# Nanobody mutations against an NADH:ubiquinone oxidoreductase 30kDa subunit domain

The target was a bacterial NADH:ubiquinone oxidoreductase 30kDa subunit domain-containing protein.

Target sequence: MIKIEVSLENVRDKIKEFYKEKEWHFLTLNGVALEDNKVEIQWIFSKYEAMDEVVVFYAKIKYSEIVPSIVDIIPSAIISQREIVDMFGVEVEGSEKGLYLDEDSELRPLSCTVN

Starting nanobody, numbered sequentially along its chain: QVQLVESGGGLVQAGGSLRLSCAVSGRTSSIAVLGWFRQAPGKEREFVAGILVSDGYTYVADSAKGRFTISRDNAKNSVYLQMDSLKPEDTALYYCAAHPLIRNPRTGSIDIKFYWGQGTQVTVSS

Co-folded model of the target and the binder:
Amino acid sequence: MIKIEVSLENVRDKIKEFYKEKEWHFLTLNGVALEDNKVEIQWIFSKYEAMDEVVVFYAKIKYSEIVPSIVDIIPSAIISQREIVDMFGVEVEGSEKGLYLDEDSELRPLSCTVN
Amino acid sequence: QVQLVESGGGLVQAGGSLRLSCAVSGRTSSIAVLGWFRQAPGKEREFVAGILVSDGYTYVADSAKGRFTISRDNAKNSVYLQMDSLKPEDTALYYCAAHPLIRNPRTGSIDIKFYWGQGTQVTVSS
Repeated sequence: MIKIEVSLENVRDKIKEFYKEKEWHFLTLNGVALEDNKVEIQWIFSKYEAMDEVVVFYAKIKYSEIVPSIVDIIPSAIISQREIVDMFGVEVEGSEKGLYLDEDSELRPLSCTVN
Repeated sequence: QVQLVESGGGLVQAGGSLRLSCAVSGRTSSIAVLGWFRQAPGKEREFVAGILVSDGYTYVADSAKGRFTISRDNAKNSVYLQMDSLKPEDTALYYCAAHPLIRNPRTGSIDIKFYWGQGTQVTVSS
């Protein structure tokens, strides 16, 4: 497992340079609660040609900070972004409370029925 | 815990076919990726094929492209490797592997782990 520290300001650029759809599988967005009302946000990838090779981009943030969206780079990330908002209460750009980009714009995001 | 048990290995002549099976048990609902690796004597373990559970997307290594097919039976919790046009260089111990994404219900965090089976031997005679 390789861990790469990023900031919220540079994570999109680092992922854009790193991600090649044929080489890397985006596994999930993850959160780890830390001391002092902080959370570590993790963008987790595995290599198709070596599935046991894992790369984790991570940032340690306050819950008040807004996590940038990567859905324009990796469309499947929208599910994980919604989950981390629900599970940790962090704010992700475009995945805020009342998000309607799901299957139906009338759905409440209190429980994801997929994932 | 996730358990992986491979079967279907054996001895086959070059140009022949085998179908490997992997029975997956335990916390199977949290598996994101399933795949096959192989290790020949004196060589490093190498990726053969993988499948994403979420949408069924498959990837096959260049050395096996066009000859091997990975598939999954969700109802039986099984993954298969169909190996056609086998060559002596395909001789190896074949491992099933899984990437379960196990969410801790207390913390909400995902545990990053990778599981391996014991392997099944494939031997291709010339």

All structures and binding effects were predicted computationally, and none was measured.

## Around target Tyr48 and Met51

The first candidate carried Tyr57Leu in the binder's CDR2, where tyrosine had rested against target Tyr48. Versus the template (the best design so far, here the starting nanobody), it was predicted to bind equally well and was not adopted. Leucine made no lasting contact, suggesting that the aromatic pairing contributed little.

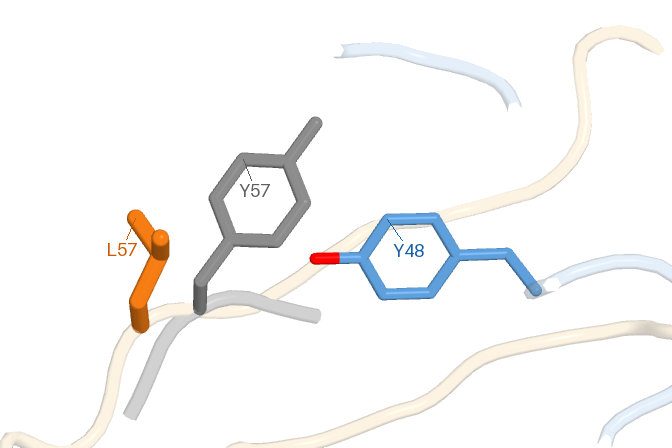
Tyr57Leu beside target Tyr48, with the old side chain in gray, the new one in orange and target residues in blue. Only one of the repeated predictions is pictured each time, with dashes for its possible hydrogen bonds; a bond that most other predictions lack is treated as absent in the text.

Phe114Gly removed a CDR3 ring that lay against target Met51 and Asp52. This variant was a weaker predicted binder than the template and was dropped. It could not be placed reliably on the target, perhaps because glycine left Met51 less covered and loosened the loop.

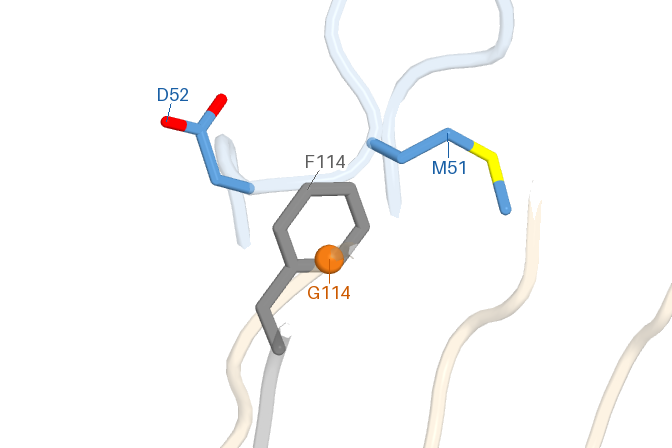
Phe114Gly near target Met51 and Asp52.

Leu52Val shortened a CDR2 side chain that touched target His25 and Tyr48. The change was predicted to help binding greatly, and the candidate became the template. Valine only grazed Tyr48, and binder Tyr59 and Leu101 lost contact with target Glu49 and Leu27, respectively. These contacts did not explain the gain, although a smaller side chain may have relieved crowding.

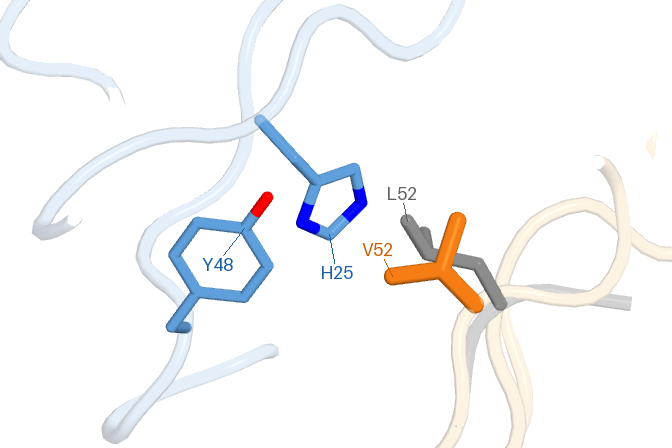
Leu52Val near target His25 and Tyr48.

## CDR3 and the target's Glu83 to Phe88 region

Thr107Val replaced a CDR3 threonine that brushed target Phe88. With this mutation, predicted binding was far poorer, and the template was retained. The nanobody took a different pose, with no persistent contact from valine. Since the two residues are similar in size, the hydroxyl may have helped shape the loop.

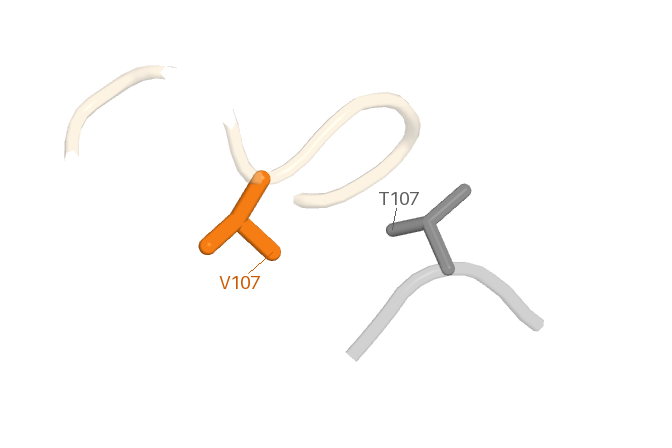
Thr107Val, with the old binder laid onto the new pose and no target residue close enough to be drawn.

Gly108Ser added a side chain at the next position, which lightly touched target Met87 and Phe88. Binding was expected to decrease sharply relative to the template, and the mutation was discarded. No dependable pose emerged. The loop may have needed glycine's small size or its freedom to adopt unusual backbone angles.

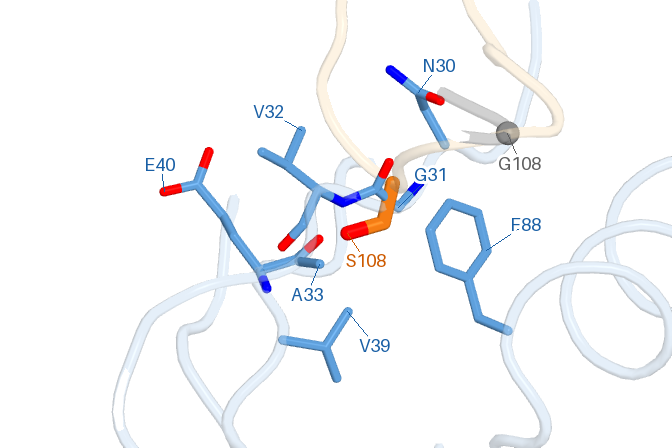
Gly108Ser laid onto the earlier design's pose, near target Asn30, Gly31, Val32 and Phe88.

Leu101Tyr/Ser109Asn altered a CDR3 leucine packed against target Thr28 and a serine hydrogen-bonded to the backbone of target Gly31. Versus the template, the pair was predicted to bind far worse and was set aside. Its placement was uncertain. Either larger side chain could have disturbed a close fit against the target's strands.

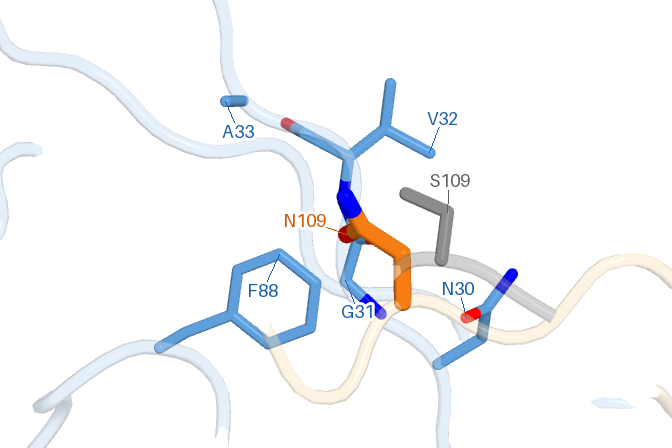
Ser109Asn laid onto the earlier design's pose, near target Asn30, Gly31 and Val32.

Tyr57Pro/Arg103Trp replaced the CDR2 tyrosine beside target Tyr48 and a CDR3 arginine that formed a salt bridge with target Glu83 and leaned on Met87. The variant was a much weaker predicted binder, so the template stood. No reliable pose was found. Tryptophan cannot supply the charge pairing, a plausible cause, but proline could also have distorted CDR2.

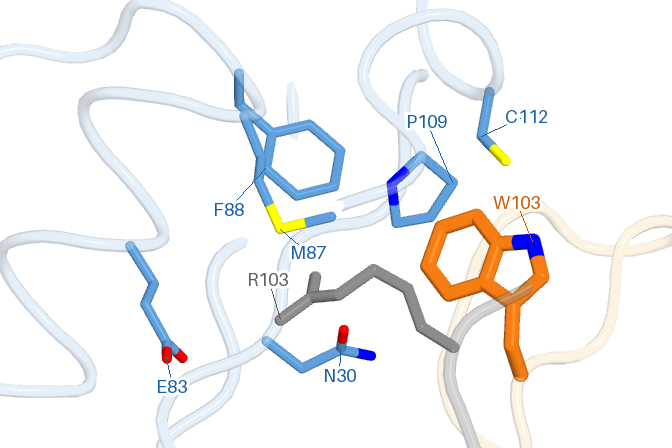
Arg103Trp near target Glu83, Met87 and Phe88.

## Around target Leu27

His99Leu changed a CDR3 histidine that touched target Leu27 and hydrogen-bonded to the backbone of target Met51. The mutation was predicted to help binding and joined the template. Leucine kept the Leu27 contact without the hydrogen bond. Binder Phe37, Phe47 and Ile112 gained contacts with target Asp52, Ala50 and Val54, respectively, while binder Val33 left target His25. A nonpolar side chain probably suited this hydrophobic patch better.

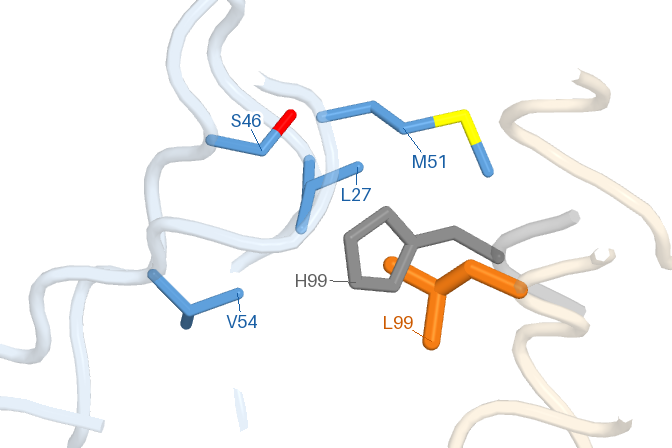
His99Leu among target Leu27, Ser46, Met51 and Val54.

Ala32Tyr enlarged a CDR1 residue that had only slight contact with target Leu27. Predicted binding was poorer, and alanine was kept. The ring packed against target His25 and Leu27, but binder Val52 lost its contact with His25, so the added bulk may have displaced existing packing.

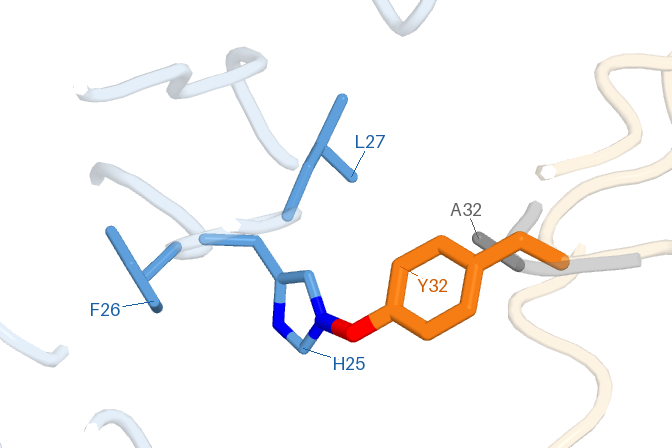
Ala32Tyr near target His25, Phe26 and Leu27.

Leu101Ile rearranged a CDR3 side chain that, in this template, rested on target Leu27. Binding was expected to fall steeply, and the candidate was dropped. It had no well-defined pose. Isoleucine matches leucine in size but branches nearer the backbone, so shape apparently mattered beyond hydrophobicity.

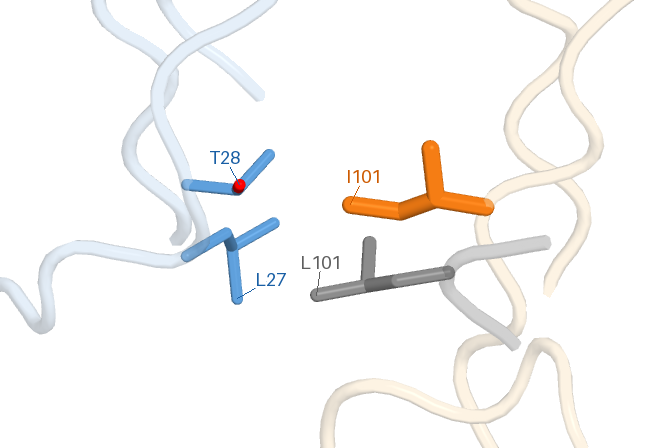
Leu101Ile near target Leu27 and Thr28.

## The Tyr48 surface and neighboring strands

Tyr59Asn/Leu99Met replaced a CDR2 tyrosine lying on target Tyr48 and Glu49, together with the CDR3 leucine on target Leu27. Versus the template, it was predicted to bind far worse and was not kept. In a shifted pose, asparagine touched target Tyr48 and hydrogen-bonded to the Lys22 backbone, while methionine touched target Leu27 and Ser46. Binder Tyr57 and Arg103 also formed new hydrogen bonds, but these apparently did not offset packing lost by binder Phe37, Phe47 and Val52.

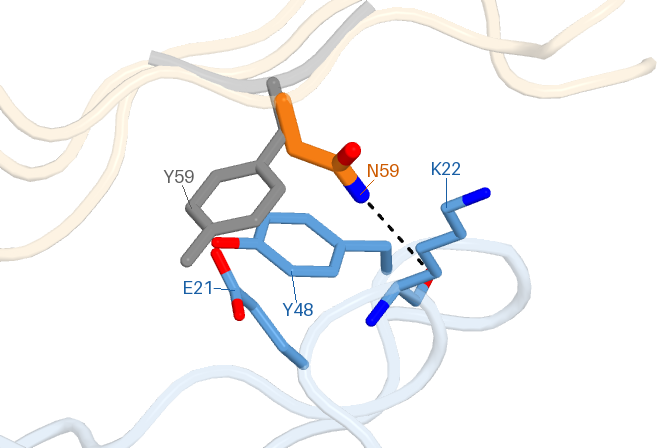
Tyr59Asn near target Glu21, Lys22 and Tyr48, with the old binder laid onto the new pose.

Tyr59Phe removed only the hydroxyl from that same ring on target Tyr48 and Glu49. The variant was predicted to be an equivalent binder, leaving the template unchanged. Phenylalanine kept the Tyr48 contact but not the one with Glu49, suggesting that the ring mattered more than its hydroxyl.

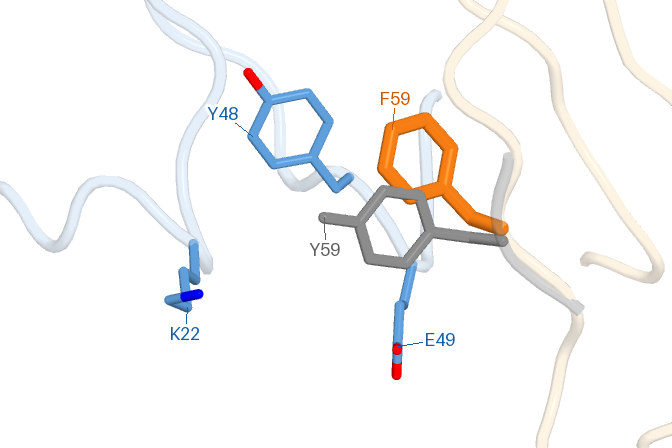
Tyr59Phe near target Lys22, Tyr48 and Glu49.

Ser29Phe/Val33Ile/Pro100Ala combined two CDR1 mutations with one in CDR3. Of the old residues, only Val33 had a sustained contact, with target Met51. The combination was predicted to help binding and became the template. Ile33 reached target His25 as well as Met51, whereas Phe29 and Ala100 made no lasting contact. Binder Leu99 gained packing on target Met51, and binder Tyr59 hydrogen-bonded to the target's Tyr48 backbone. Fuller packing may have helped, although no mutation was isolated and loop shape could also have changed.

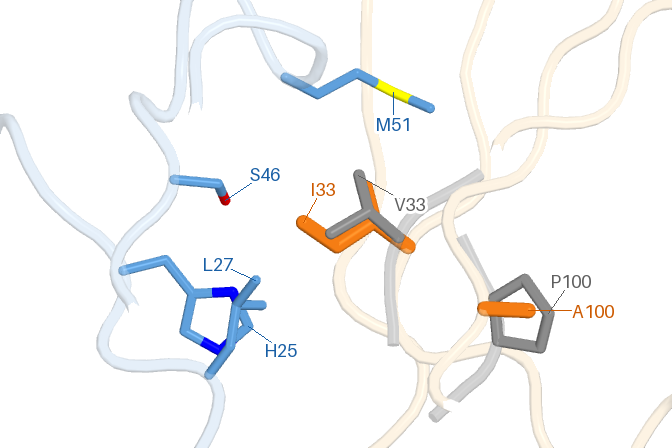
Val33Ile/Pro100Ala near target His25, Leu27, Ser46 and Met51.

Tyr59Leu/Ile110Phe replaced the CDR2 tyrosine, with its packing on target Tyr48 and Glu49 and its new hydrogen bond, and a CDR3 isoleucine that lay on target Thr28 and Asn30 and bonded to Asn30 through its backbone. Predicted binding was poorer, and the pair was discarded. All these contacts persisted except the hydrogen bond from position 59, so contacts offered little explanation. Lost aromaticity at 59 or extra bulk at 110 may have been responsible.

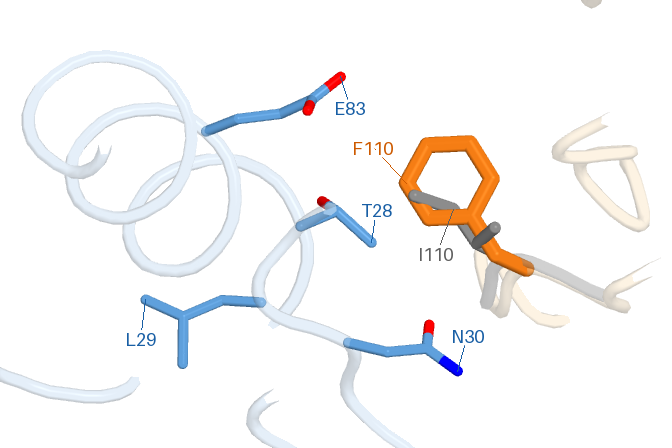
Ile110Phe near target Thr28, Leu29, Asn30 and Glu83.

Tyr59Phe was tested again, now that the tyrosine both packed on target Tyr48 and Glu49 and bonded to the Tyr48 backbone. Binding was expected to stay level with the template, which was retained. Phenylalanine kept just the Tyr48 packing, implying that the hydrogen bond was dispensable.

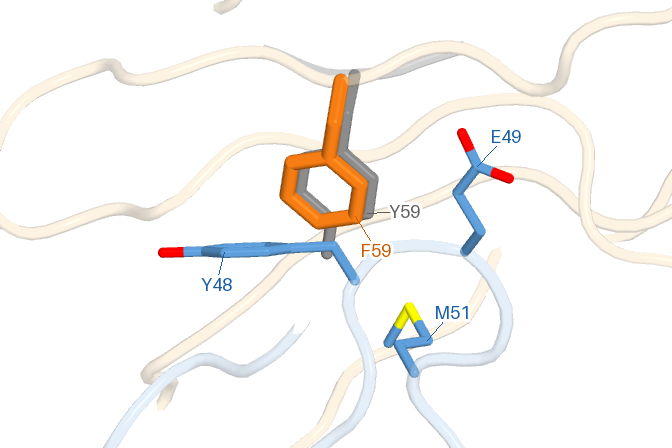
Tyr59Phe near target Tyr48, Glu49 and Met51.

Leu99Arg/Ser109Asp put charges in place of the CDR3 leucine on target Leu27 and Met51 and the serine bonded to the target's Gly31 backbone. Versus the template, it was predicted to bind far worse and was dropped. The pose shifted, with arginine hydrogen-bonding to target Ser46 and the backbone of Lys47, Ala50 and Met51. Aspartate touched target Val32 but lost the Gly31 bond, and the salt bridge from binder Arg103 to target Glu83 disappeared. Burying either charge may have cost more than the new bonds returned.

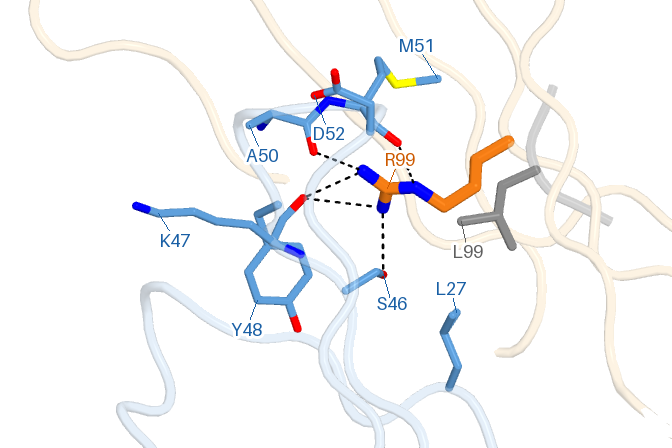
Leu99Arg near target Leu27, Ser46, Lys47, Ala50 and Met51.

Ile33Tyr/Ile110Val enlarged the CDR1 residue on target His25 and Met51 and trimmed the CDR3 residue on target Thr28 and Asn30. The variant was a stronger predicted binder and became the template. Tyr33 kept the earlier contacts, packed on target Tyr48 and hydrogen-bonded to its backbone. Binder Tyr59 switched its hydrogen bond to the Tyr48 side chain and reached target Lys22, while binder Trp116 met target Met51. Val110 retained only the backbone bond to Asn30. The tyrosine's reach offered a plausible explanation, but the two mutations were not separated.

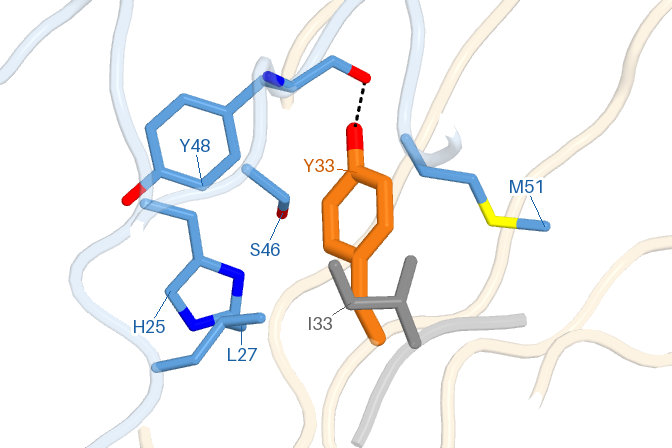
Ile33Tyr near target His25, Tyr48 and Met51.

## The resulting interface

The best design carried Ser29Phe/Val33Tyr/Leu52Val/His99Leu/Pro100Ala/Ile110Val. It had a confidently modelled interface and was predicted to bind far better than the starting nanobody.

Final sequence: QVQLVESGGGLVQAGGSLRLSCAVSGRTFSIAYLGWFRQAPGKEREFVAGIVVSDGYTYVADSAKGRFTISRDNAKNSVYLQMDSLKPEDTALYYCAALALIRNPRTGSVDIKFYWGQGTQVTVSS

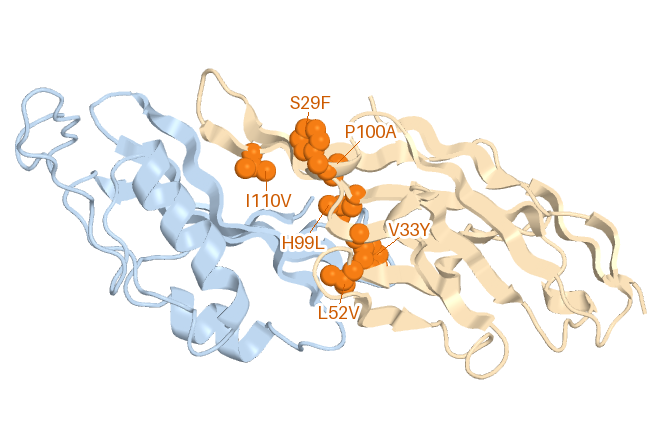
The final complex, with the target in pale blue, the binder in pale orange and side chains that differ from the start as orange spheres.

The predictions favored close, largely nonpolar packing over target His25, Leu27, Tyr48 and Met51. On the binder, this meant compact valine at 52, leucine at 99 and 101, and phenylalanine at 114, with framework Phe37 and Trp116 also covering target Met51. Tyrosine at 33 was favored in combination with valine at 110. Either aromatic residue tested served at 59, while position 57 tolerated leucine.

In CDR3, the predictions favored keeping Thr107 and Gly108. The best design also preserved the polar links from binder Arg103 to target Glu83, from binder Ser109 to the target's Gly31 backbone, and from the binder's backbone at 110 to target Asn30, although none was tested alone.

The predictions argued against a bulky ring at binder position 32, branching near the backbone at 101 and removal of the side chain at 114. Paired mutations also cautioned against charges at 99 and 109 and nonaromatic residues at 59. Extra hydrogen bonds did not rescue candidates whose pose had shifted, and a snug fit appeared to matter more.